# Reading the interface between a minibinder and an HxlR-family regulator

The target was a bacterial transcriptional regulator of the HxlR family.

Target sequence: MSTHVEARFFQCPVDAGLALMAGKWKPRLLWKLYRYQTMRFGQFKRMLPDITDKMLTQQLRELEADGLITRRVYPVVPPKVEYTLSAFGKTLEPVIAAIATWGETHEQEIRSHLELHDVALQEKSS

The 76-residue starting minibinder: MSPKRRRMERDFREVLRYFREHYGAPPVSDELIEKVIESLSDEDVDDFFDYFRLFKAAGDHEALFKMVTELLEQAA

The site on the target included a largely nonpolar loop (Val77, Pro78, Pro79 and Lys80) and a more polar surface around Arg40, Phe41, Asp53 and Thr57. The binder met it with helices 3 and 4. Every structure and binding effect described here was a computational prediction, not a measurement. Each mutant was made from, and compared with, the best design so far, called the template.

## 1. A58V/E70V

Binder Ala58, in helix 3, grazed target Thr57, while Glu70, in helix 4, rested against target Val77. The mutant's predicted grip loosened sharply. It could not be placed reliably on the target, so no contacts explained the loss.

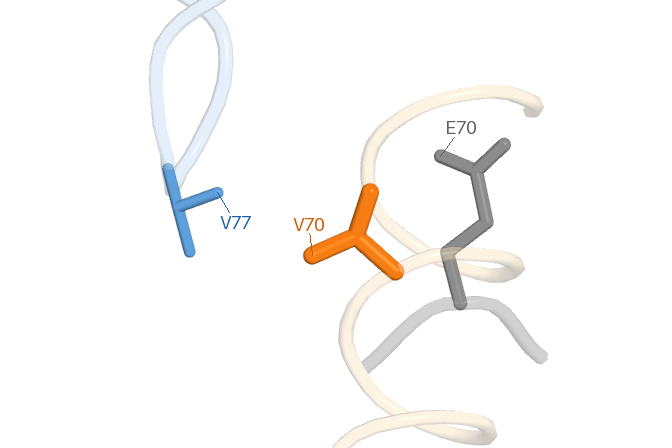
E70V beside target Val77, with the old side chain gray, the new one orange and the target blue. The close-ups each come from a single predicted structure, whose polar contacts are dashed; the description keeps to bonds found in a majority of the models.

## 2. D46L/L71I

Asp46 of binder helix 3 brushed target Arg40, and Leu71 of helix 4 lay against target Val77 and Pro78. This mutant was predicted to be a much weaker binder than the template. Its placement was uncertain, and neither change could be singled out.

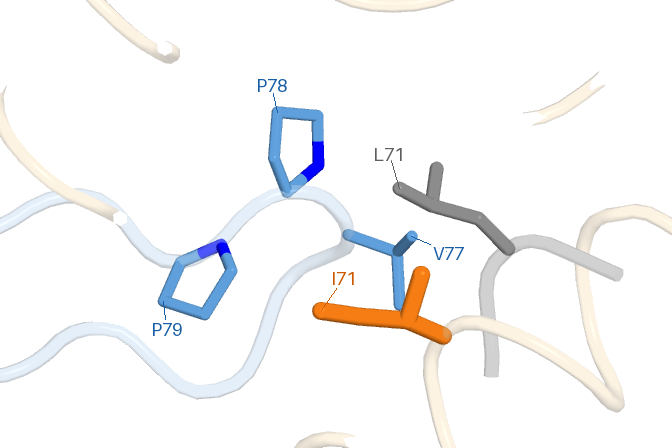
L71I with target Val77, Pro78 and Pro79.

## 3. F55Q/E70W

Binder Phe55, in helix 3, just reached target Arg71, and binder Glu70 touched target Val77. Put simply, the pair made the binder stick far less tightly in the prediction. No dependable model of the complex emerged to show why.

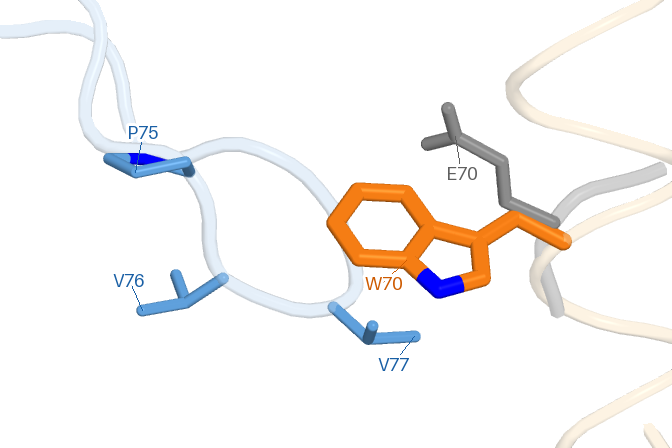
E70W with target Pro75, Val76 and Val77.

## 4. R53Y/F55Y

Arg53 of binder helix 3 formed a salt bridge with target Asp53 and lay against target Phe41 and the like-charged Lys45. Binder Phe55 skimmed target Arg71. The modelled grip loosened.

The new Tyr53 still touched target Phe41 and Asp53 but had no charge for the bridge, while binder Tyr55 made only glancing contacts. Binder Asp47 and Leu54 also lost touch with target Lys80 and Thr57, respectively. The missing bridge may have mattered, though the changes were not separated.

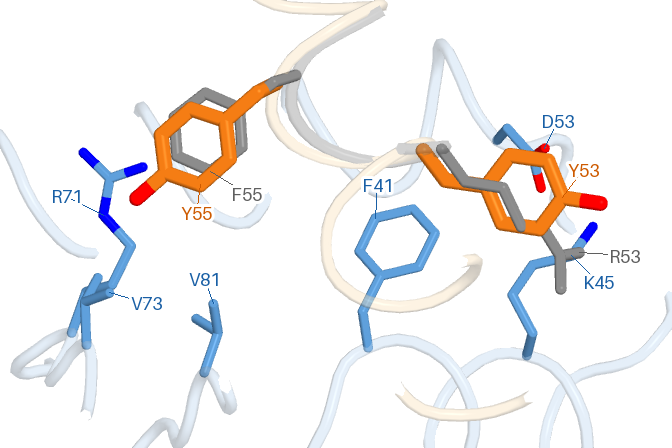
R53Y/F55Y with target Phe41, Lys45, Asp53, Arg71 and Val73.

## 5. R53L/L71F

Binder Arg53 paired with target Asp53, and binder Leu71 sat against the target loop. The mutant was computed to be by far the weaker binder, with no trustworthy bound arrangement. Removing a charge pair or crowding the loop could each have contributed.

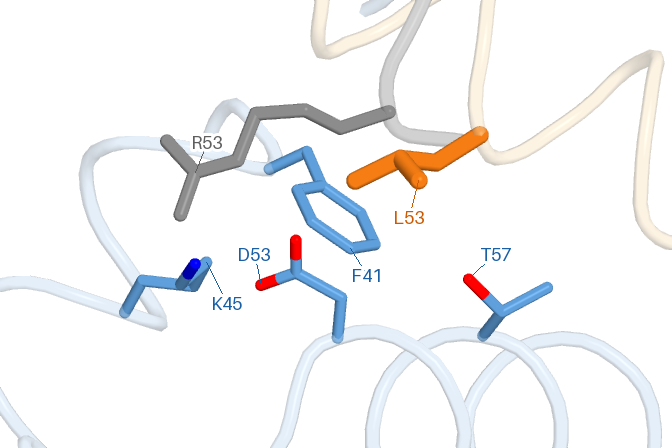
R53L with target Phe41, Lys45, Asp53 and Thr57.

## 6. L54E

Leu54 of binder helix 3 leaned on target Phe41 and Thr57. The change made the binder stick far more tightly in the prediction, and this mutant became the template.

Glu54 kept the contact with target Phe41 and added a salt bridge to target Arg61 and a hydrogen bond to target Tyr83. Glutamate probably suited this spot because its methylene groups can lie against a ring while its carboxylate reaches polar partners that leucine cannot use. That apparently outweighed losing the bridge between binder Asp50 and target Arg40.

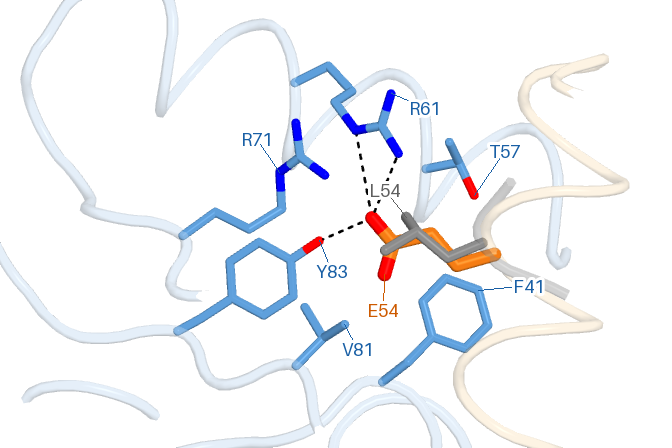
L54E with target Phe41, Thr57, Arg61, Arg71 and Tyr83.

## 7. A58M

In the new template, binder Ala58 lightly touched target Thr57 and Arg61. The predicted grip loosened.

Met58 made fuller contact with both. The bridge from binder Asp50 to target Arg40 returned, and binder Glu54 and Phe55 engaged target Arg71. These gains did not explain the result: a busier interface need not be a better one.

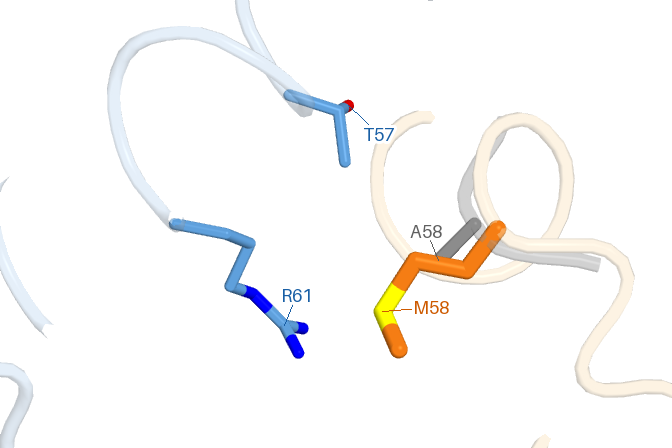
A58M with target Thr57 and Arg61.

## 8. E70W

Binder Glu70, which lay against target Val77, was now changed alone. The mutant was predicted to bind much more weakly than the template.

Trp70 still touched the same valine, so the contacts offered no clear cause. Both earlier mutants lacking Glu70 had also fared badly, suggesting that its charge or flexible shape mattered.

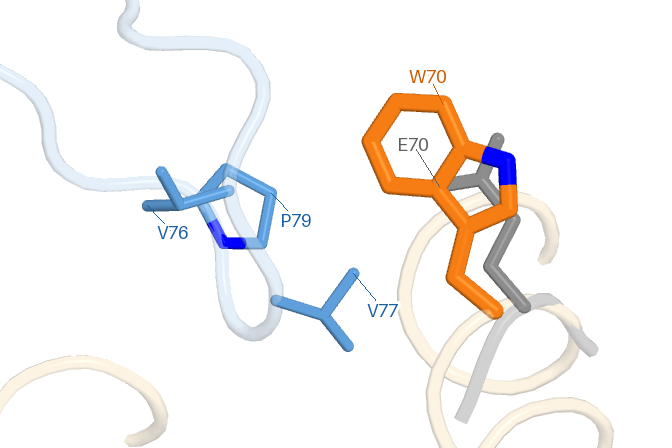
E70W with target Val76, Val77 and Pro79.

## 9. Y51F

Tyr51 of binder helix 3 rested on target Pro79 and Val81. Put simply, the mutant was expected to stick about as before, and the template kept tyrosine.

Phe51 made the same contacts, suggesting that the ring did the work and the hydroxyl added little.

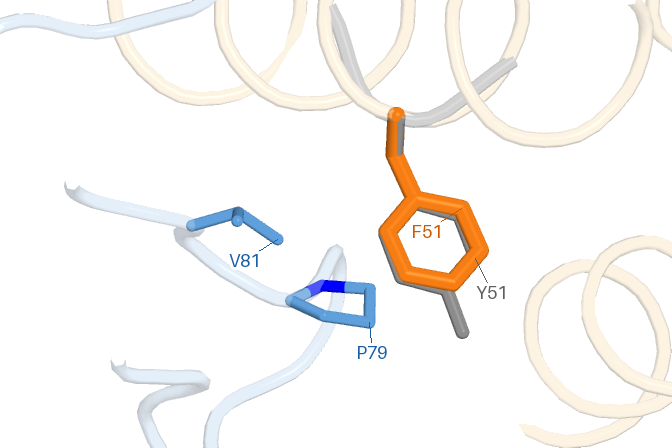
Y51F with target Pro79 and Val81.

## 10. F48I

Phe48 of binder helix 3 lay against target Pro78. The computed grip loosened greatly.

Ile48 still reached that proline, and binder Glu54 gained packing against target Tyr83, so no lost contact accounted for the drop. Aromatic faces stack well on proline rings, and a branched aliphatic side chain may have been a poor substitute.

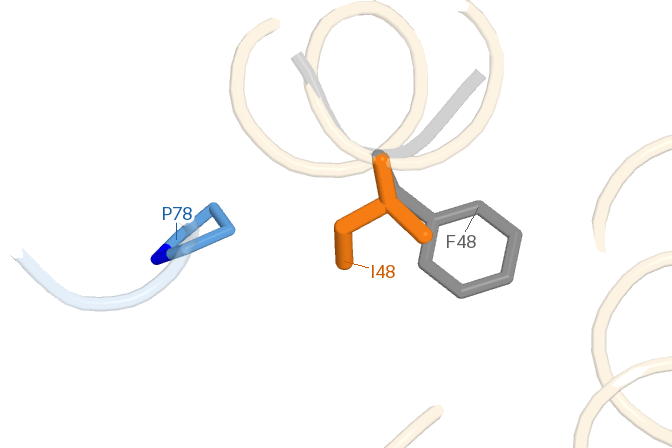
F48I with target Pro78.

## 11. A58S

Binder Ala58 sat at the fringe of target Thr57 and Arg61. Compared with the template, the mutant was a far weaker binder in the prediction.

Ser58 made the same faint contacts. Serine, methionine and valine all favor helices less than alanine does, so the cost at this position may have arisen within the binder.

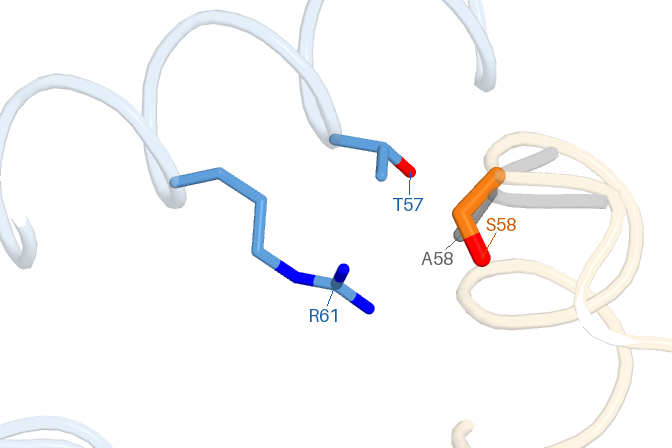
A58S with target Thr57 and Arg61.

## 12. R53K/E54D

Binder Arg53 bridged to target Asp53, binder Glu54 engaged target Arg61 and Tyr83, and both touched target Phe41. Together, the changes were predicted to make the binder stick far less tightly.

The binder shifted on the target. Its Lys53 hydrogen-bonded to target Thr57 instead, and its Asp54 bridged to target Arg61 and Arg71 but missed Phe41 and Tyr83. New contacts formed elsewhere, yet binder Phe48 left target Pro78, and binder Asp50 lost its hydrogen bond to the target Gly42 backbone. Since both charges were preserved, side-chain length and shape probably mattered.

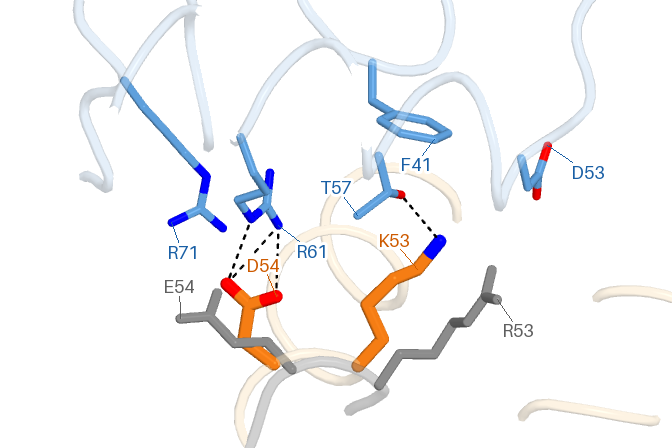
R53K/E54D, with the old binder laid onto the new pose, beside target Phe41, Asp53, Thr57, Arg61 and Arg71.

## 13. A57K/Q74F

Ala57 of binder helix 3 nestled against target Asp53 and Thr57, and Gln74 of helix 4 touched target Val77. The predicted grip loosened severely. Either larger side chain might have crowded the interface, but the complex was too uncertain to tell.

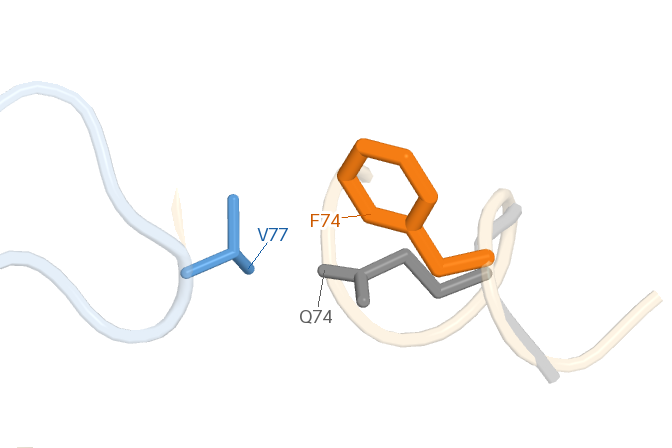
Q74F, with the mutant laid onto the template's pose, beside target Val77.

## 14. E43D/D44E

Early in binder helix 3, Glu43 formed a salt bridge with target Lys80, and Asp44 touched target Pro78. The mutant was modelled as neither clearly stronger nor weaker, and it was not kept.

Asp43 found no steady partner, while Glu44 stayed on the proline. Binder Leu40 met target Pro78, and binder Asp50 regained its bridge to target Arg40, perhaps offsetting the lost charge pair.

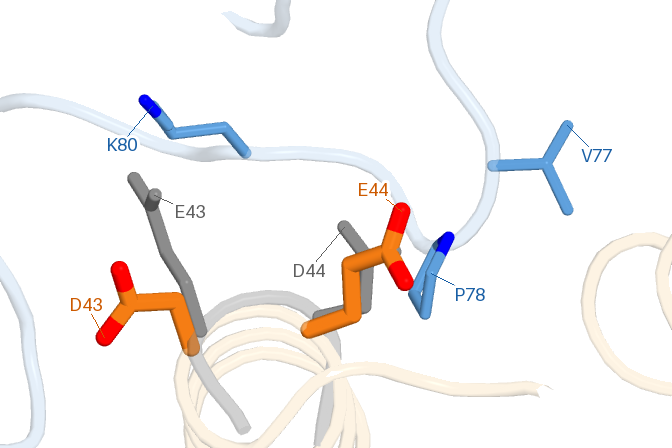
E43D/D44E with target Val77, Pro78 and Lys80.

## 15. D47N/F55N

Asp47 of binder helix 3 bridged to target Arg40 and touched target Lys80. Binder Phe55 grazed target Arg61, Arg71 and Val81. Put simply, the pair made the binder stick more tightly in the prediction, and both changes joined L54E in the template.

Asn47 lay against target Pro78 and Lys80, and Asn55 remained peripheral. Target Arg40 now paired with binder Asp50, and binder Glu54 added a bridge to target Arg71. Neutralizing position 47 may have freed one arginine, and removing the ring at 55 may have made room for the other, but neither change was tested alone.

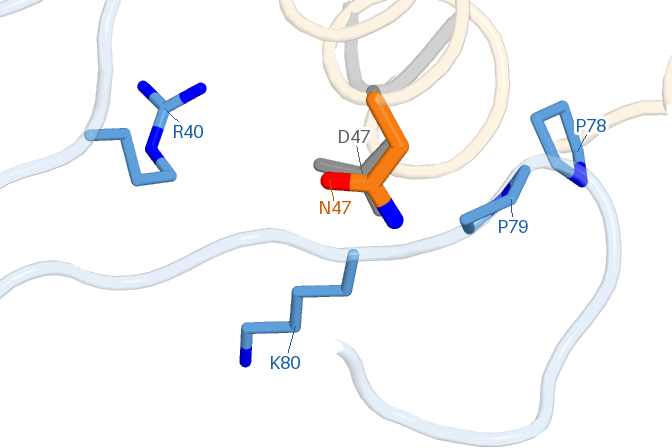
D47N with target Arg40, Pro78, Pro79 and Lys80.

## 16. D44Q

Binder Asp44 rested against target Pro78. The predicted grip neither tightened nor loosened appreciably, and the template stayed as it was.

Gln44 kept the contact, as glutamate had earlier, suggesting that neither charge nor exact length was critical here.

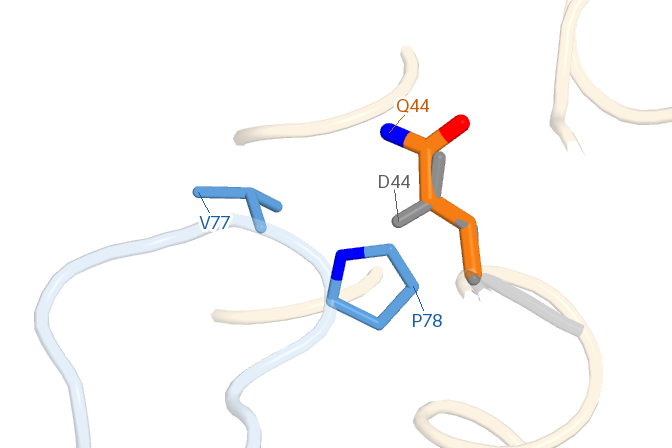
D44Q with target Val77 and Pro78.

## What this target wants from a binder

The best design was D47N/L54E/F55N, predicted to bind far better than the start, with a confidently modelled interface.

Final sequence: MSPKRRRMERDFREVLRYFREHYGAPPVSDELIEKVIESLSDEDVDNFFDYFRENKAAGDHEALFKMVTELLEQAA

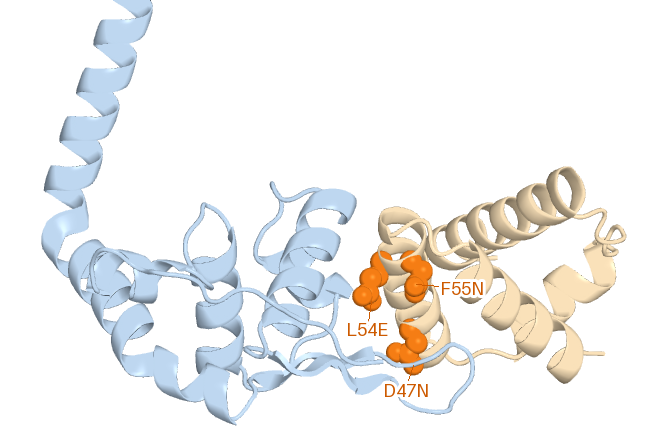
The final complex, with the target pale blue, the binder pale orange and side chains that differ from the start as orange spheres.

On the polar side, the predictions favored glutamate at binder position 54, reaching target Arg61, Arg71 and Tyr83 while touching Phe41. Beside it, binder Arg53 paired with target Asp53, and binder Asp50 held target Arg40 and the Gly42 backbone. Asparagines at binder positions 47 and 55 were favored as a pair.

Against the target's proline-rich loop, the predictions favored aromatic rings at binder positions 48 and 51 and glutamate at 70, with binder Met67 and Leu71 completing the nonpolar contact. Positions 43 and 44 tolerated the similar polar residues tried, while 58 did best as alanine.

The predictions argued against isoleucine at binder position 48, tryptophan at 70, and serine or methionine at 58. Shortening Glu54 or replacing the binder's Asp46, Arg53, Ala57, Leu71 or Gln74 also looked risky, although that evidence came only from paired changes.